# Minibinder replacements against small archaeal modifier protein 2

The target was small archaeal modifier protein 2 from an unclassified Methanothrix.

Target sequence: MAVVEATLVKGKEETRKSVCLPDGATYYDLLDALQVNSETVMVLRDGQPVPEDDRIGPGSIRILQVVSSG

Starting binder: MSKEEMLEVARELVKENGLDSVSESAVEKIVDLIMKAIESGDEDFEDVAQAFINYQKGLSIEEKIAAMKLMKLLWRYIFQQ

In silico complex, binder last:
Amino acid sequence: MAVVEATLVKGKEETRKSVCLPDGATYYDLLDALQVNSETVMVLRDGQPVPEDDRIGPGSIRILQVVSSG
Amino acid sequence: MSKEEMLEVARELVKENGLDSVSESAVEKIVDLIMKAIESGDEDFEDVAQAFINYQKGLSIEEKIAAMKLMKLLWRYIFQQ
């Protein structure tokens, strides 16, 4: 189990979140824990897009809201 | 890589990934944004994504999702492999 920190970015608003996830968790697992629809966001690690099915690696995680859905 | 070459790559990615809802003007905008990043040496994808978010206002949700996928695929083709 590890604490994973991520910043949710919507326009100019940023919200920091922390969740506890099993070792080997993917970015999909992070998005599920945050109750974020993976189809509406981009997950960035150190400013670069990552496939959501990758295991979470070191680096700063930003989750950019691109599509606003109800 | 030239803009024309990148447009061809982007169009192939649209075809290969079923992203038909992306308009030609959106494809060209995405290419322009990525070309600008290459020319300035800006490797921060968030800047490109934020610029596109402002452009996409008024597009359907389906086109927004498809355009987002295209932008990620093209960036990875060029910068991340």

All structures and binding effects here were computed, and only experiments could confirm them.

## Helix 4 and the target's Met42, Pro51 and Val67

Round 1 made the replacement Ile65→Val in binder helix 4, where isoleucine rested against target Val67. Predicted binding was unchanged, so the starting design remained the parent, the best design so far and the basis for the next round. Valine still reached target Val67, suggesting that isoleucine's extra carbon added little.

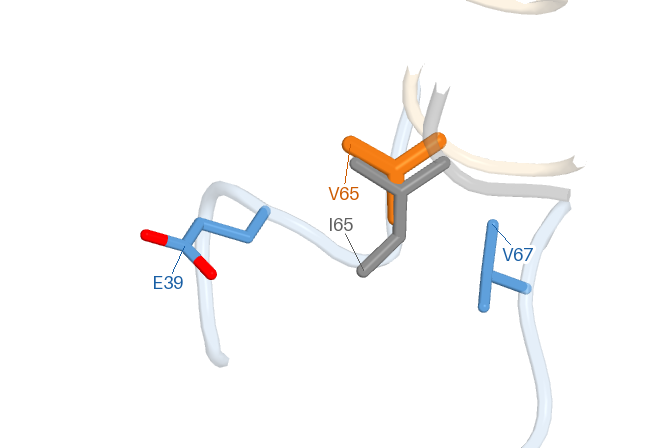
Ile65→Val near target Glu39 and Val67, with the old side chain in gray, the new one in orange and target residues in blue. These views use one predicted model apiece and draw its polar contacts as dashes; the text counts only contacts that most of the models share.

Round 2 combined Asn17→Lys/Lys64→Val. Asn17, in helix 1, had no consistent contact with the target, while Lys64, in helix 4, lay against target Val67. The variant was expected to be a stronger binder and became the parent. Lys17 stayed clear of the target, Val64 met target Val67, and binder Ile61 took over from Ile65 against that same residue. A nonpolar side chain plausibly suited this neighbor better than lysine, though this round could not separate the two replacements.

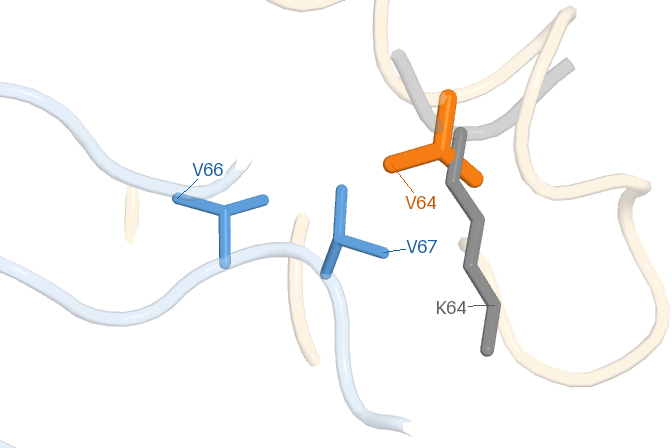
Lys64→Val beside target Val66 and Val67.

In round 3, Ile53→Leu/Arg76→Tyr changed a helix 3 residue touching target Val66 and a helix 4 residue touching target Pro51. Binding was predicted to stay about level, and neither was kept. Tyr76 lay along target Pro49, Val50 and Pro51, hydrogen-bonding to the backbone of the first two. Leu53, however, lost touch with the target, and binder Gln56 lost its hydrogen bond to the target Val66 backbone. Gains and losses may have canceled.

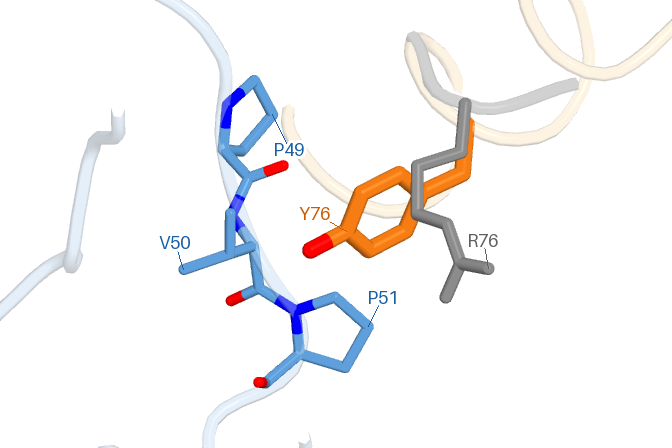
Arg76→Tyr with target Pro49, Val50 and Pro51.

Round 4 tried Met71→Leu at a helix 4 position that leaned on target Met42. This was predicted to strengthen binding, and it was carried forward. Leucine kept the contact, and binder Ala49 now reached target Met42 as well. Being branched and less flexible than methionine, leucine may have given the target side chain a better-defined hydrophobic seat.

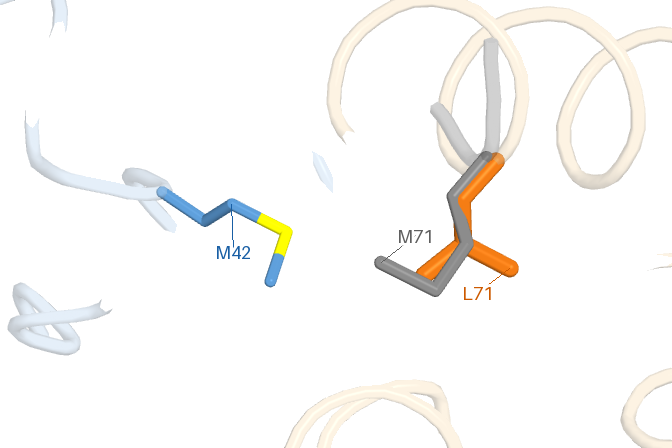
Met71→Leu next to target Met42.

Round 5 put back the original residue with Val64→Lys, where valine had touched target Val67. The result was expected to be a weaker binder and was set aside. Lysine also reached target Val67, but binder Glu43 and Phe45 lost their backbone hydrogen bonds to target Gln48 and Gly47, and binder Ala49 left target Met42. Position 64 may therefore have influenced how the whole binder sat. With Lys17 still present, this pointed to valine as a contributor in round 2.

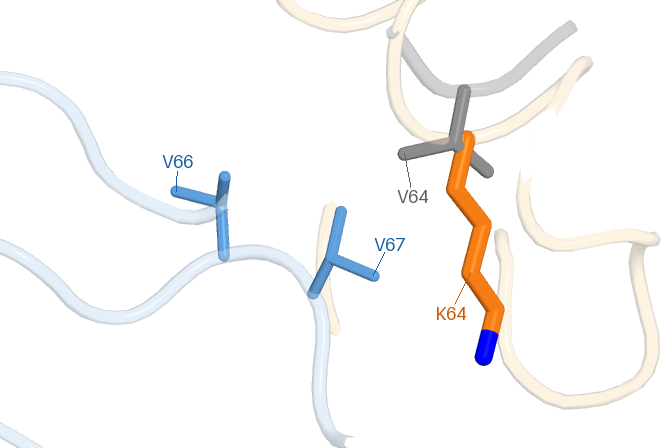
Val64→Lys beside target Val66 and Val67.

Round 6 tested Arg76→Met, removing the charged side chain that lay against target Pro51. It made no appreciable difference to predicted binding, and the parent stood. Methionine covered target Pro49 and Pro51, and binder Met68 picked up target Thr40. Arginine's charge appeared dispensable here, perhaps because either long side chain could cover a proline ring.

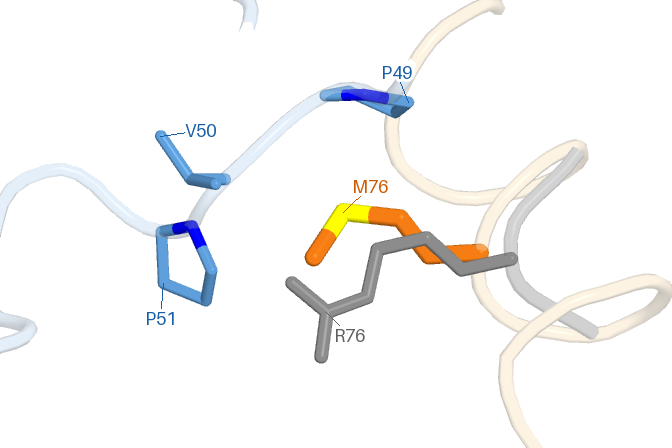
Arg76→Met with target Pro49, Val50 and Pro51.

## Helix 3, Met68 and the target's strands

Round 7 introduced Phe45→His in helix 3. The phenylalanine ring contacted target Met42, Leu44 and Pro49, and its backbone hydrogen-bonded to that of target Gly47. The replacement was predicted to weaken binding and was dropped. Histidine preserved the backbone bond but none of the ring's packing, and binder Trp75 lost its hydrogen bond to target Gln48. A new salt bridge from binder Arg76 to target Asp53 did not compensate. The smaller, more polar ring was probably a poor match for this hydrophobic patch.

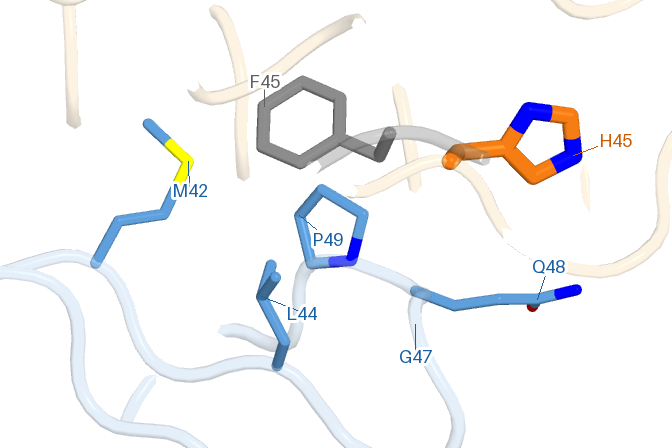
Phe45→His among target Met42, Leu44, Gly47, Gln48 and Pro49.

Round 8 paired Asp44→Asn/Met68→Ile. Asp44, in the loop before helix 3, only grazed target Gly47 and Gln48, while Met68, in helix 4, touched target Met42 and Val66. The pair was expected to bind much like the parent and was not retained. Asn44 stayed peripheral, and Ile68 kept methionine's partners while adding target Thr40. Binder Phe52 gained contact with target Met42 as binder Lys72 lost it, so the hydrophobic packing seemed to be rearranged without a net gain.

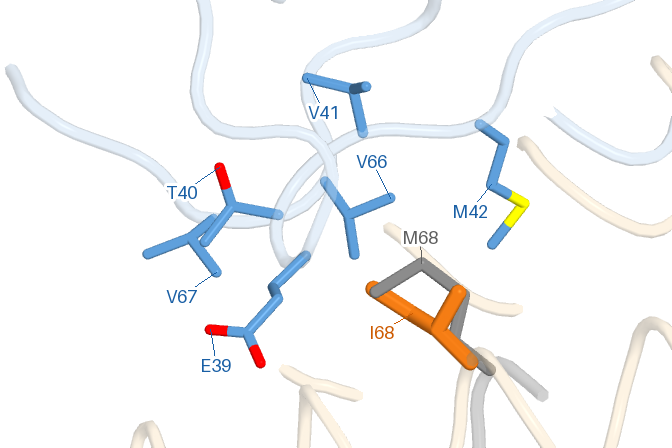
Met68→Ile near target Thr40, Val41, Met42 and Val66.

Round 9 made Glu46→Thr in helix 3. The glutamate lay across target Leu44, Arg62 and Leu64 and formed a salt bridge with that arginine. A weaker binder was expected from this change, so Glu46 stayed. Threonine only brushed target Leu44 and Gly47. Short and uncharged, it could apparently supply neither the reach nor the charge pairing.

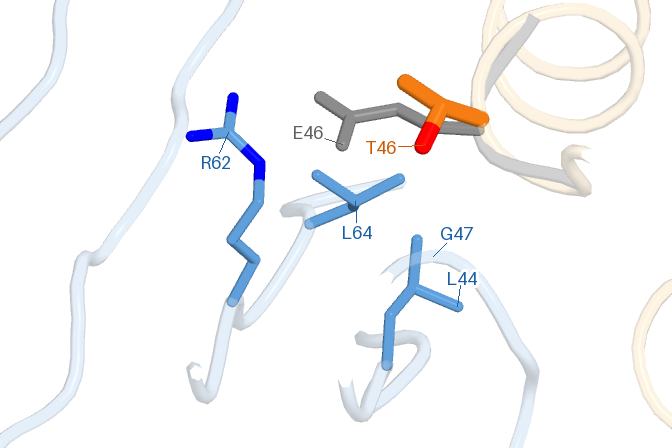
Glu46→Thr with target Leu44, Gly47, Arg62 and Leu64.

In round 10, Glu46→Phe/Phe52→Ala replaced the same salt-bridging glutamate along with a helix 3 ring that touched target Val66. Together they were predicted to weaken binding, and the parent was kept. Phe46 contacted target Val9, Leu44, Arg62 and Leu64 but could form no salt bridge. Ala52 fell short of the target, and binder Gln56 lost its bond to the target Val66 backbone. The missing charge, the missing ring or both could have been responsible.

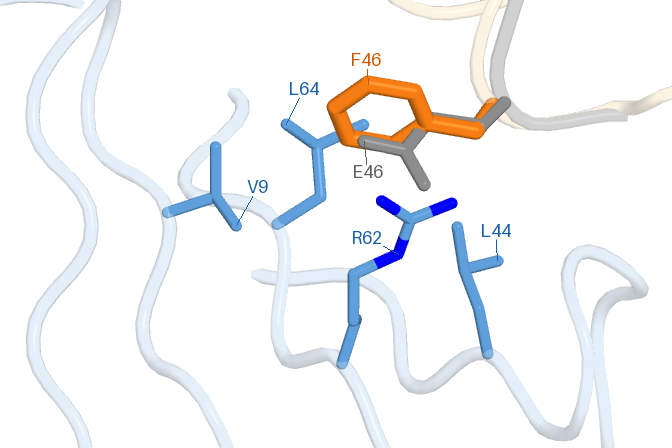
Glu46→Phe with target Val9, Leu44, Arg62 and Leu64.

Round 11 tried Glu46→Trp/Ala49→Trp, changing the partner of target Arg62 and the small helix 3 residue next to target Met42. This variant was expected to be a weaker binder and went no further. Trp46 reached target Val9 and Leu64, and Trp49 reached target Met42 and Leu64. The salt bridge was gone, as were binder Phe45's backbone bond and the contacts of binder Phe52 and Ile53 with target Val66. The bulky rings may have displaced helix 3, though their separate effects were unknown.

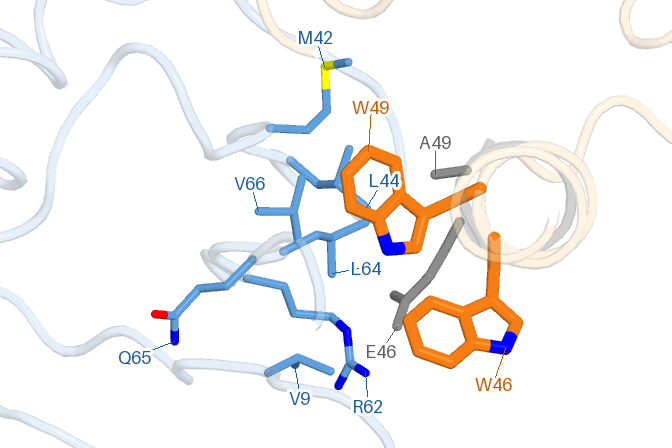
Glu46→Trp/Ala49→Trp near target Val9, Met42, Leu44, Arg62 and Leu64.

Round 12 examined Ile53→Leu alone, at the helix 3 contact with target Val66. The replacement was predicted to weaken binding and was discarded. Leucine touched target Leu64 and Val66, but binder Glu46, Ala49 and Phe52 lost contact with target Leu64, Met42 and Val66, respectively. Leucine's different branching probably disturbed its neighbors. Tyr76 might have masked such a cost in round 3, although that round had a different parent.

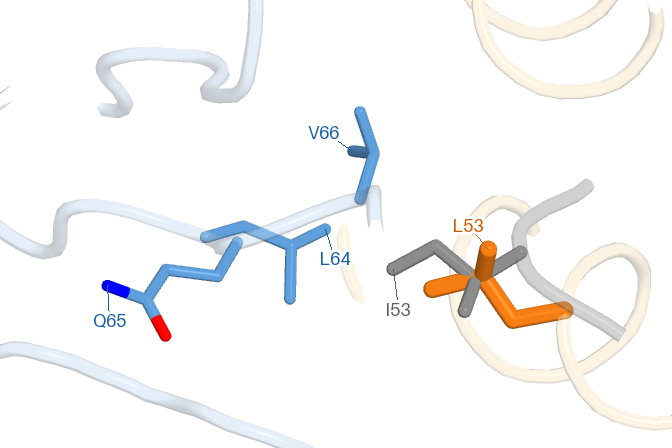
Ile53→Leu with target Leu64, Gln65 and Val66.

## The target's loops at Gly47–Pro51 and Val66–Val67

Round 13 combined Phe52→Tyr/Arg76→Leu, at positions that touched target Val66 and Pro51, respectively. The design was expected to be a weaker binder than the parent, which remained in place. Leu76 covered target Pro49 and Pro51, whereas Tyr52 made no lasting contact and binder Gln56 again lost its backbone partner. Because methionine had been tolerated at 76, the added hydroxyl at 52 was the likelier cause, but neither replacement was tested alone.

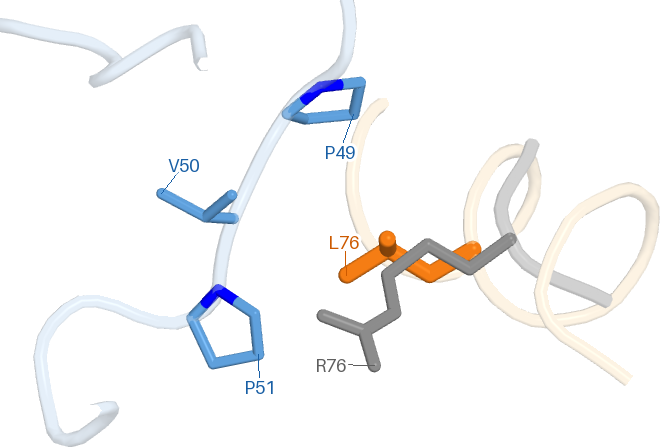
Arg76→Leu with target Pro49, Val50 and Pro51.

Round 14 made Phe45→Thr/Gln50→Tyr in helix 3. Phe45 covered target Met42, Leu44 and Pro49, while Gln50 only skimmed target Val9 and Leu64. The pair was predicted to weaken binding greatly and was not adopted. Thr45 hydrogen-bonded to the target Gly47 backbone but left the ring's packing unreplaced, and Tyr50 settled against target Leu64. Binder Glu43 also lost its bond to target Gln48. Losing the ring probably mattered, as in round 7, though tyrosine could have added to the cost.

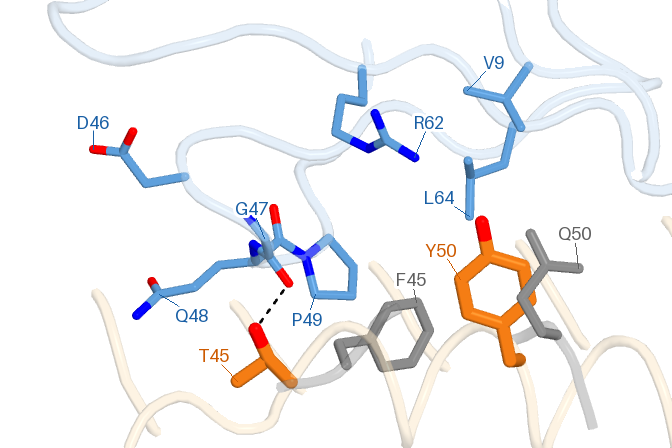
Phe45→Thr/Gln50→Tyr near target Val9, Gly47, Gln48, Pro49, Arg62 and Leu64.

Round 15 placed Gln80→Pro in the binder's C-terminal loop, where glutamine made only glancing contact with target Gln48 and Pro49. The variant was expected to be a stronger binder and became the new parent. Proline had no regular target contact itself, but binder Gln81 now lay against target Gln48 and hydrogen-bonded to it. Binder Arg76 gained contact with target Pro49, while binder Val64 eased away from target Val67. Proline's restricted backbone may have steered the tail toward the target.

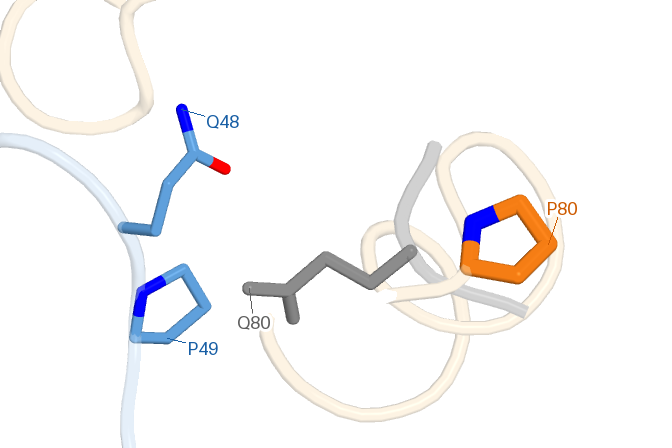
Gln80→Pro near target Gln48 and Pro49.

Round 16 repeated Val64→Lys in this parent, where valine only brushed target Val66 and Val67. It was again predicted to weaken binding, and valine stayed. Lysine made fuller contact with target Val67, yet binder Glu43, Phe45 and Ala49 lost the same interactions as in round 5. Direct contact did not explain valine's advantage, which may have come from the overall seating of the binder.

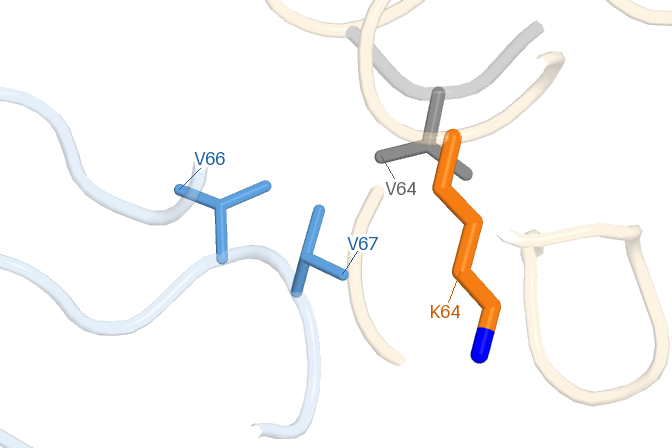
Val64→Lys beside target Val66 and Val67, in the Pro80 parent.

Round 17 tested Phe45→Ala, removing the ring from target Met42, Leu44 and Pro49. The outcome was expected to be a weaker binder, so the parent was retained. Alanine kept the backbone bond to target Gly47 and touched target Pro49, but could not reach target Met42 or Leu44. Binder Phe52 and Gln56 also lost their packing and hydrogen bond, respectively, at target Val66. As with histidine, the backbone bond seemed insufficient without a large hydrophobic side chain.

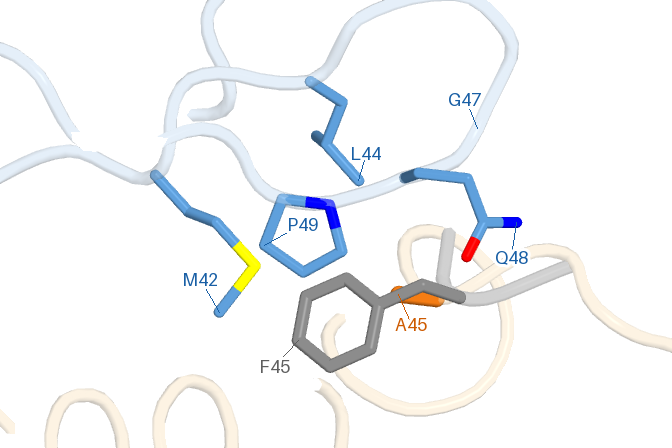
Phe45→Ala among target Met42, Leu44, Gly47, Gln48 and Pro49.

## The design and its target

The best design overall carried Asn17→Lys/Lys64→Val/Met71→Leu/Gln80→Pro. It was expected to be a much stronger binder than the starting design, and its interface was modelled with confidence.

Final binder: MSKEEMLEVARELVKEKGLDSVSESAVEKIVDLIMKAIESGDEDFEDVAQAFINYQKGLSIEEVIAAMKLLKLLWRYIFPQ

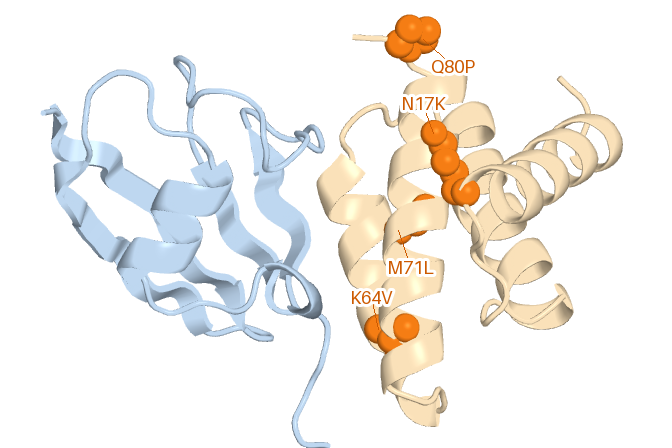
The whole final complex, with the target in pale blue, the binder in pale orange and side chains that differ from the start as orange spheres.

The predictions favored close hydrophobic packing around target Met42, Leu44, Pro49 and Val66. On the binder, that meant a large nonpolar ring at Phe45, leucine at 71 and isoleucine at 53, supported by Ala49, Phe52 and Met68. Near target Val67, which binder Ile61 contacted, valine was preferred to lysine at binder position 64.

Polar interactions framed this core. Binder Glu46 supplied a negative charge for target Arg62, and binder Lys72 paired with target Glu52. Binder Glu43, Phe45, Gln56, Trp75 and Gln81 hydrogen-bonded to the target's loops, with Pro80 apparently positioning the tail. Binder positions 44, 65, 68 and 76 seemed more tolerant, though 44 and 68 were changed only together.

The predictions argued against shrinking Phe45 or making it polar, removing the charge at 46, and putting leucine at 53 or lysine at 64. Changes to Phe52 and added bulk at 49 also fared poorly, but were tried only in pairs. New contacts generally brought no predicted gain when they came at the expense of the existing packing and backbone hydrogen bonds.